The site to be covered mixes greasy and charged chemistry on a small patch of β-strands and loops. Tryptophan, methionine, isoleucine and proline lie among glutamates and lysines, so a binder has to bury nonpolar surface without leaving a charge stripped of water and unpartnered. The target is the biotin carboxyl carrier protein of acetyl-CoA carboxylase from Saccharopolyspora shandongensis, and the binder is a nanobody.

Target sequence: MAETIQADMGANVWKILVKQGDRVENEEPLMILEAMKMEIPILAEESGTVVALRVAEGDSVAPGQALVDFETE

Starting nanobody: QVQLVESGGGSVQAGGSLRLSCVASGDTNSIWVMGWFRQAPGKEREGVAALHLIIRATYYADSVKGRFTVSLDNAKNTVYLQMNSLKPEDTALYYCAAALVGTMDYLEPDNYDYWGQGTQVTVSA

This is the structural model for those sequences.
Amino acid sequence: MAETIQADMGANVWKILVKQGDRVENEEPLMILEAMKMEIPILAEESGTVVALRVAEGDSVAPGQALVDFETE
Amino acid sequence: QVQLVESGGGSVQAGGSLRLSCVASGDTNSIWVMGWFRQAPGKEREGVAALHLIIRATYYADSVKGRFTVSLDNAKNTVYLQMNSLKPEDTALYYCAAALVGTMDYLEPDNYDYWGQGTQVTVSA
């Protein structure tokens, strides 16, 4: 099942931990956002495959902004 | 729950080296950062070094940069602190600490959730 993972709040993209095509486990971190010196992990909610990255390290993101296209198993 | 056990402390002359170990057990998959802290008599606990386990980044207090190295043996759930060129000012009780995801100030003791009992390091002139 295809889904797009979105930012819940404004933040900066600090670290991207995956690349297109990676298979990941449930609750595996995909990237870490940063807001006000707080780490905001973006986790896989189900096992699946990273289809596309919509952002790059260093980007600023807004609430609702697409981060990762994901195909759940 | 996470348990942390330090070892490797001892007495050494100035200029010497020691290697501290911190073995983590319990729910170790929840740990994001491991840190080393120290407290000398009459002083506040201060951050020495930290290792972010997710991004594999290291952080050091200015007073130890170039002399101390933090590293991980993931197979043994063990974090090390290699301390070279030791000075009498390094004398302290050294603590291992672990943090879950949270604040990005990795040398701030208030940001750590679990603590070991400490291992004494004494550096004589």

All structures and binding changes here come from a model's prediction of each variant's interface, not from measurement. Numbering runs sequentially along each chain and follows no antibody scheme. Target residues are labelled as such, and all others belong to the nanobody. Each mutant is built on and compared with the current lead, initially the starting nanobody.

## Mutant 1

T103->F with Y106->E, both in CDR3, is predicted to be strongly deleterious. In the current lead, T103 only grazes target K37 and M38, while Y106 lies against target E39 and hydrogen-bonds to it. The mutant has no reliable docked structure. A glutamate at 106 would replace a hydrogen-bond donor with a like charge beside target E39, a plausible cause, although the phenylalanine may contribute.

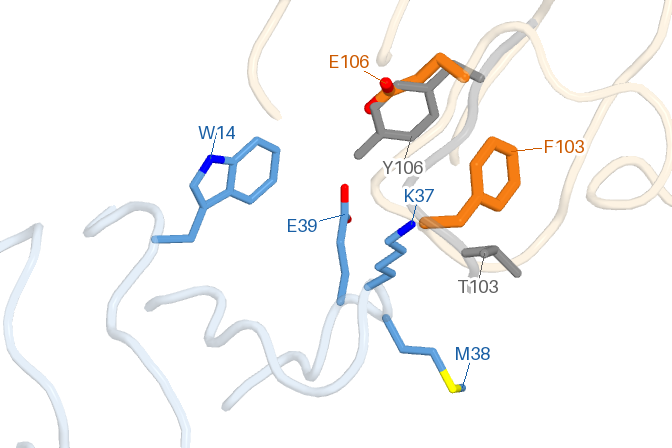
Y106->E and T103->F near target W14, K37, M38 and E39, with old side chains gray, new ones orange and target residues blue. Only one of the repeated predictions is pictured each time, with dashes for its possible hydrogen bonds; the text follows the consensus of the predictions, so the two can differ.

## Mutant 2

With I54->L in CDR2 and M104->F in CDR3, the nanobody is predicted to bind far more weakly. I54 just brushes target L17 and I32. M104 nestles among target W14, E34, K37, M38 and E39, and its backbone hydrogen-bonds to that of target K37. The model cannot place the mutant with confidence. A rigid ring may fit poorly where flexible methionine can bend, making 104 the likelier culprit.

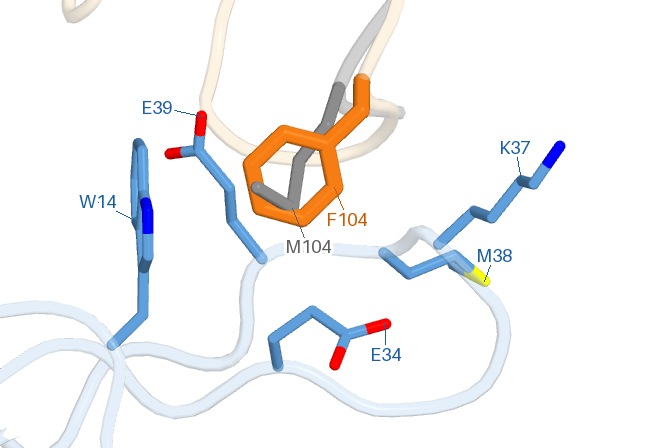
M104->F among target W14, E34, K37, M38 and E39.

## Mutant 3

Combining I55->T in CDR2 with G102->A in CDR3 is expected to give a much weaker binder. I55 rests on target W14 and K15, and G102 makes a main-chain hydrogen bond with the backbone of target E39. No dependable complex emerges for the mutant. Threonine offers less nonpolar surface, and even a methyl at 102 might hinder the close approach of the backbones.

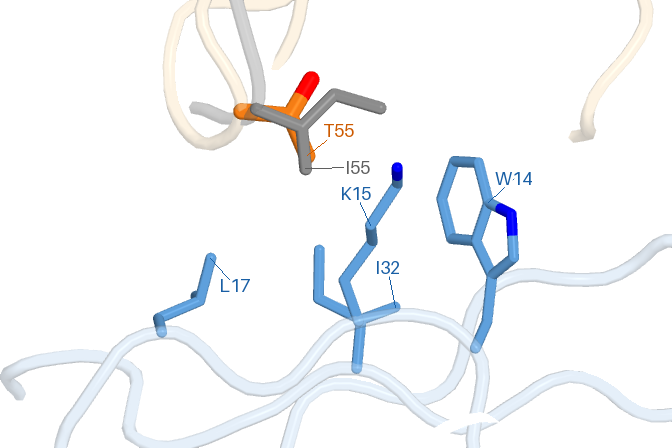
I55->T beside target W14, K15, L17 and I32.

## Mutant 4

I55->Y plus Y106->L is predicted to be highly deleterious. The binding geometry becomes uncertain, leaving only the old contacts as a guide. Leucine cannot reproduce the hydrogen bond from Y106 to target E39, and tyrosine may be too large for the spot I55 fills against target W14 and K15.

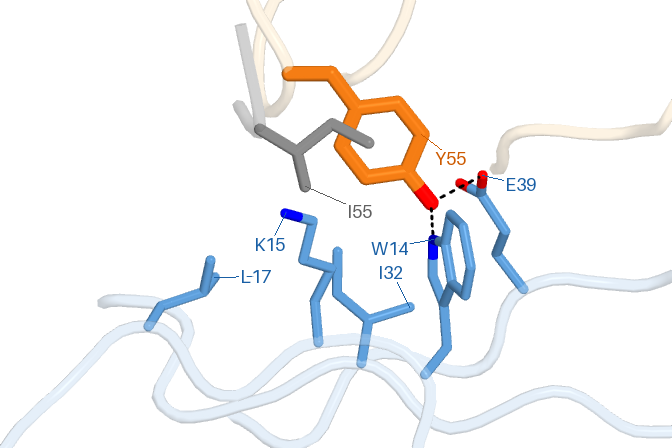
I55->Y with target W14, K15, L17, I32 and E39.

## Mutant 5

The mutant carrying M104->Y and Y106->K is predicted to bind more weakly. K106 exchanges the tyrosine's hydrogen bond and packing for a salt bridge to target E39. Y104 keeps the backbone bond and packing with target K37 but gives up methionine's contacts with target W14, E34, M38 and E39. Elsewhere, W32 in CDR1 comes off target E39, and V101 in CDR3 leaves target E39 and P41. The new charge pair apparently cannot repay so much lost packing.

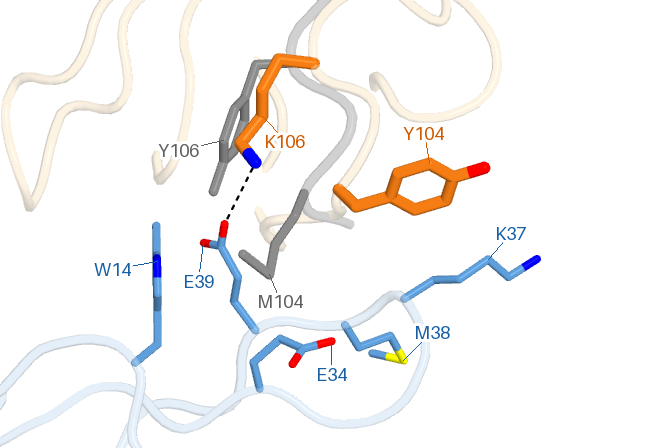
M104->Y and Y106->K facing target W14, E34, K37, M38 and E39.

## Mutant 6

N29->S in CDR1 with I54->Q in CDR2 is predicted to be beneficial, and both edits pass into the current lead. Position 29 makes no lasting contact before or after. Q54 lightly touches target L17 and I32, as isoleucine did, and also reaches target P29.

The larger changes are indirect. W32 now leans on target P29 and trades its packing against target E39 for a hydrogen bond, while H52 in CDR2 gains contact with target W14. V101 loses its contacts with target E39 and P41. A polar glutamine may suit the rim of the interface and let the loops settle differently, but neither edit can be credited alone.

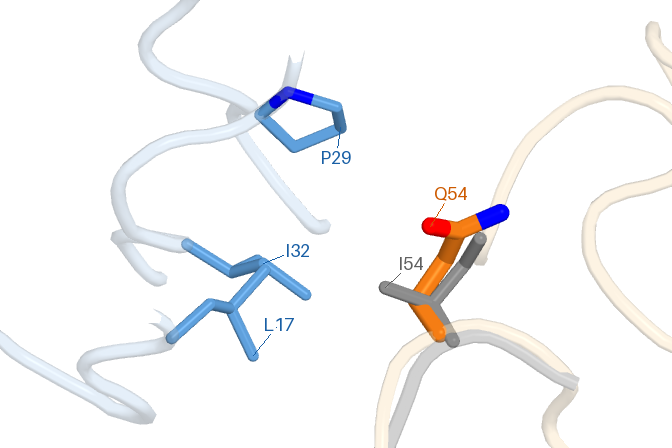
I54->Q next to target L17, P29 and I32.

## Mutant 7

H52->T together with T103->R is expected to make a far weaker binder. H52 sits against target W14 and E39 and hydrogen-bonds to the glutamate, whereas T103 merely skims target K37 and E39. The mutant cannot be docked convincingly. Threonine is probably too short to stand in for the histidine ring, and arginine brings positive charge close to target K37.

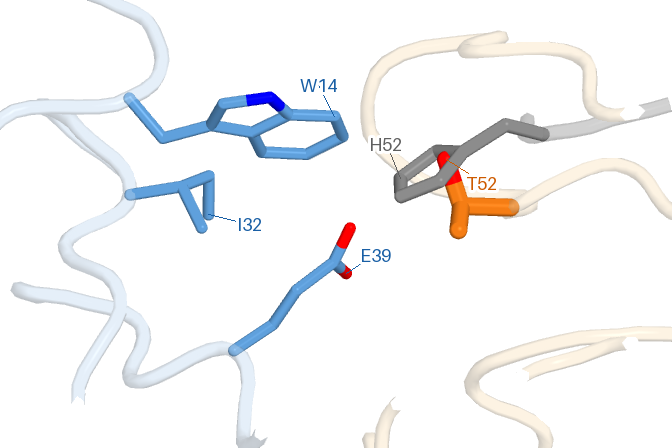
H52->T near target W14, I32 and E39.

## Mutant 8

The pair H52->D and G102->H is predicted to be severely deleterious. With no trustworthy structure, the reasons are inferred. Aspartate would confront target E39 with another carboxylate where H52 offered a hydrogen bond, and histidine at 102 adds bulk where glycine meets the backbone of that same glutamate.

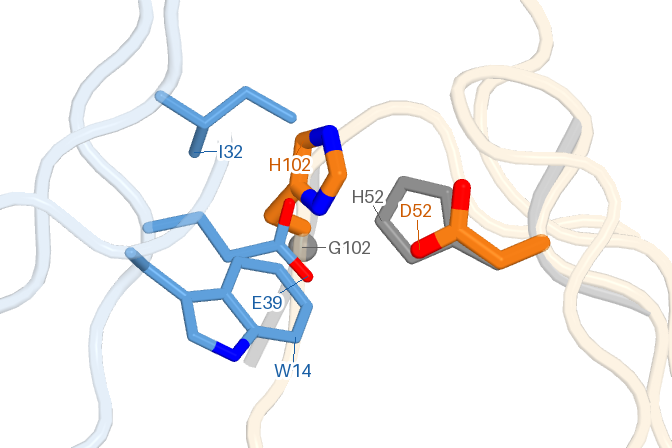
G102->H and H52->D laid onto the current lead's pose, with target W14, I32 and E39.

## Mutant 9

After H52->V and M104->Y, binding is predicted to be much weaker. Valine has no polar group to continue the H52 hydrogen bond to target E39, and tyrosine may not match the fit of M104 against target W14, E34 and K37. The model settles on no clear complex. It did find one with Y104 in mutant 5, which hints that losing H52 adds to the damage.

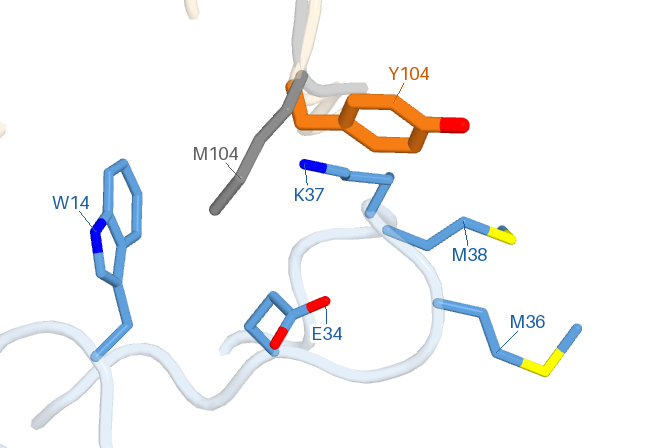
M104->Y superimposed on the current lead's pose, with target W14, E34, M36, K37 and M38.

## Mutant 10

A nanobody with W32->F and I55->T is predicted to bind far more weakly. W32 spans target P29, I32 and P41 and hydrogen-bonds to target E39, while I55 covers target W14 and K15. The mutant's contacts cannot be read reliably. Phenylalanine is aromatic but smaller and lacks the indole NH, so it may lose both packing and polar pairing. I55->T, also present in mutant 3, could equally be responsible.

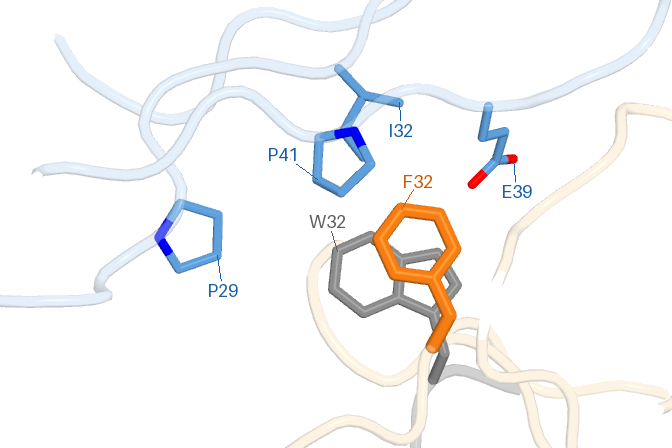
W32->F against target P29, I32, E39 and P41.

## Mutant 11

Y59->H in CDR2 plus T103->H in CDR3 is expected to yield a stronger binder, which becomes the current lead. H59 loses the tyrosine's faint contact with target W14. H103 settles against target M38, where threonine only grazed target K37 and E39, and neighbouring M104 regains contact with target E39. The added packing suggests that 103 supplies the benefit, though this mutant does not separate the edits.

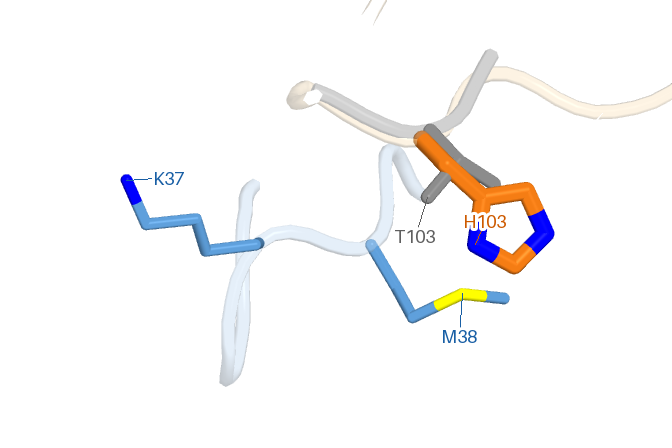
T103->H beside target K37 and M38.

## Mutant 12

Introducing W32->R and H103->R is predicted to be strongly deleterious. No credible binding mode remains. Arginine at 32 could in principle pair with target E39, but it is a poor substitute for a broad indole lying over target P29, I32 and P41. R103 may also disturb the contact that H103 makes with target M38.

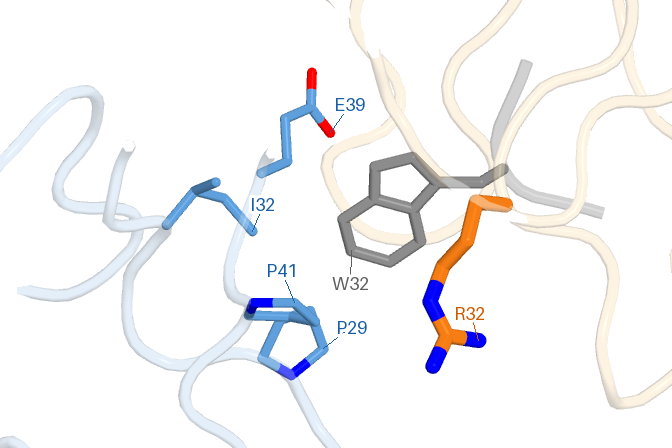
W32->R with target P29, I32, E39 and P41.

## Mutant 13

With H59->Y and H103->D, the nanobody is predicted to bind more tightly and takes over as the current lead. The restored Y59 again brushes target W14, and D103 keeps the packing against target M38. W32 recovers its packing on target E39, and V101 returns to target E39 and P41.

Because 59 has reverted, this design differs from mutant 6 only by T103->D, so the predicted gain over that design belongs to aspartate. Attraction to nearby target K37 is a possible reason, although no salt bridge appears.

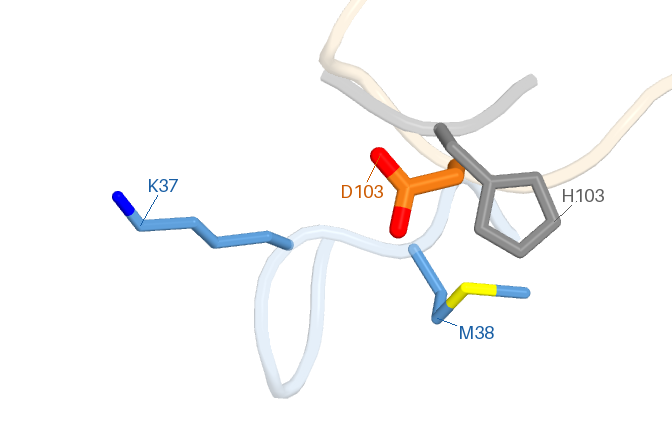
H103->D next to target K37 and M38.

## Mutant 14

G102->D combined with M104->Y is expected to produce a much weaker binder. G102 and M104 tie CDR3 to the target backbone at E39 and K37 respectively, and the mutant has no well-defined placement. Aspartate adds bulk and negative charge beside target E39, while tyrosine probably forfeits much of methionine's packing, as in mutant 5.

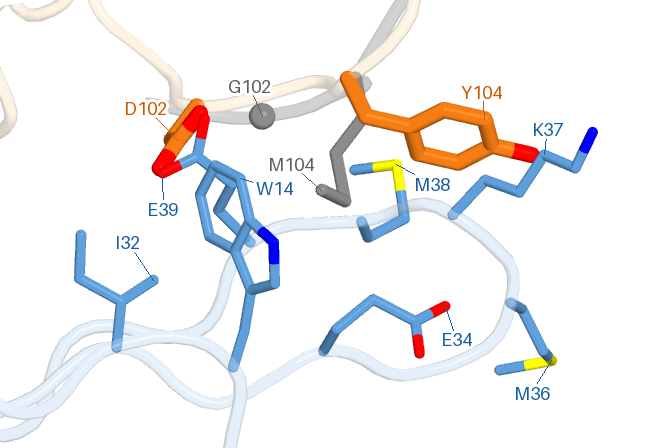
M104->Y and G102->D laid onto the current lead's pose, near target W14, E34, K37, M38 and E39.

## Mutant 15

For W32->H with G102->L, the predicted effect is highly deleterious. The model again gives no secure arrangement. Histidine can donate a hydrogen bond but would cover less of target P29, I32 and P41 than tryptophan does, and leucine may push position 102 away from its backbone partner, target E39.

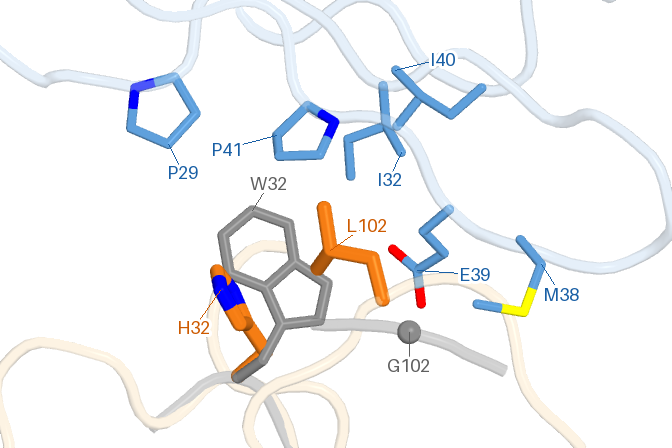
W32->H and G102->L overlaid on the current lead's pose, with target P29, I32, M38, E39 and P41.

## Mutant 16

The D103->Y and Y106->H mutant is predicted to bind more weakly. Y103 still lies against target M38, and H106 still hydrogen-bonds to target E39, so the contacts do not explain the drop. The loss of negative charge at 103 or a poorer bond geometry at 106 might account for it.

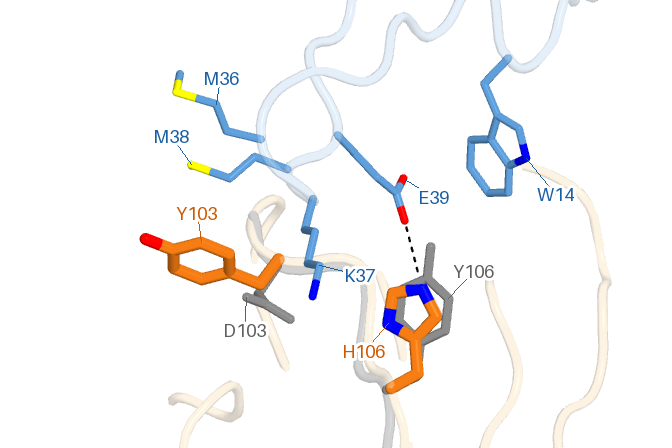
D103->Y and Y106->H near target W14, M36, K37, M38 and E39.

## Mutant 17

W32->K alongside G102->W is expected to leave a far weaker binder, and the current lead stands. The mutant finds no convincing position on the target. Lysine lacks the flat face that W32 presents to target P29, I32 and P41, and tryptophan at 102 seems unlikely to fit where glycine bonds to the backbone of target E39.

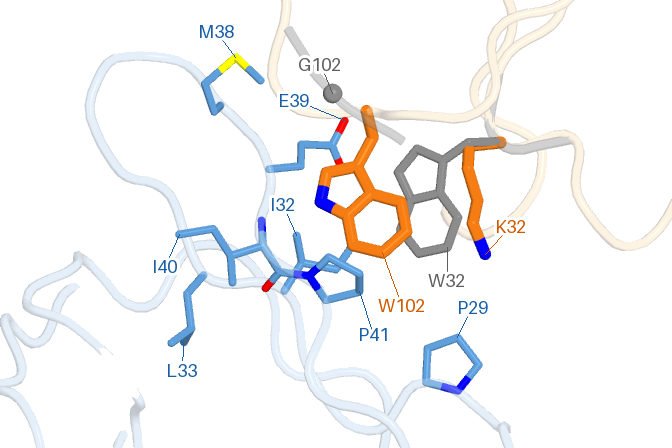
W32->K and G102->W laid onto the current lead's pose, with target P29, I32, M38, E39 and P41.

## What the target wants

The best design is mutant 13, which carries N29->S, I54->Q and T103->D. It has a confidently modelled interface and is predicted to bind much more tightly than the starting nanobody.

Final nanobody: QVQLVESGGGSVQAGGSLRLSCVASGDTSSIWVMGWFRQAPGKEREGVAALHLQIRATYYADSVKGRFTVSLDNAKNTVYLQMNSLKPEDTALYYCAAALVGDMDYLEPDNYDYWGQGTQVTVSA

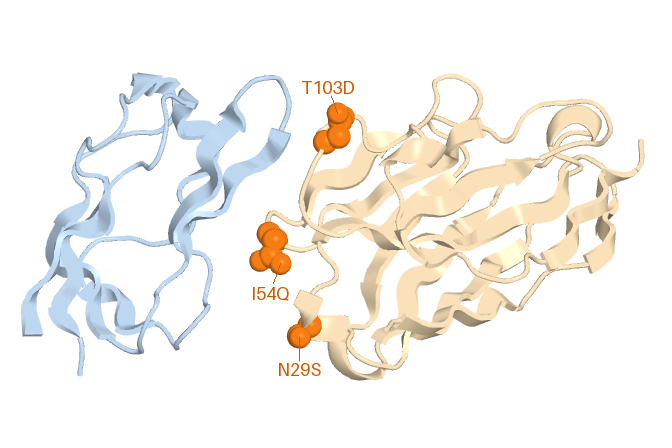
The whole final complex, with the target pale blue, the nanobody pale orange and the side chains that differ from the start as orange spheres.

The predictions favor a binder organized around target E39, with hydrogen bonds from the aromatic residues W32, H52 and Y106 and backbone pairing through G102. Nonpolar packing surrounds this centre: a broad indole at 32 over target P29, I32 and P41, isoleucine at 55 on target W14 and K15, valine at 101 by target P41, and flexible methionine at 104 among target W14, E34, K37 and M38. The predicted gains come from edits at the periphery, namely aspartate at 103 beside target M38 and the combination of serine at 29 with glutamine at 54.

Every mutant that alters 32, 52, 55, 102, 104 or 106 is predicted to bind more weakly, although paired edits leave the individual blame uncertain. The predictions therefore favor keeping those residues and avoiding any side chain at 102, rings at 104, smaller rings or cations at 32, and acidic or purely nonpolar replacements for the hydrogen-bond donors facing target E39.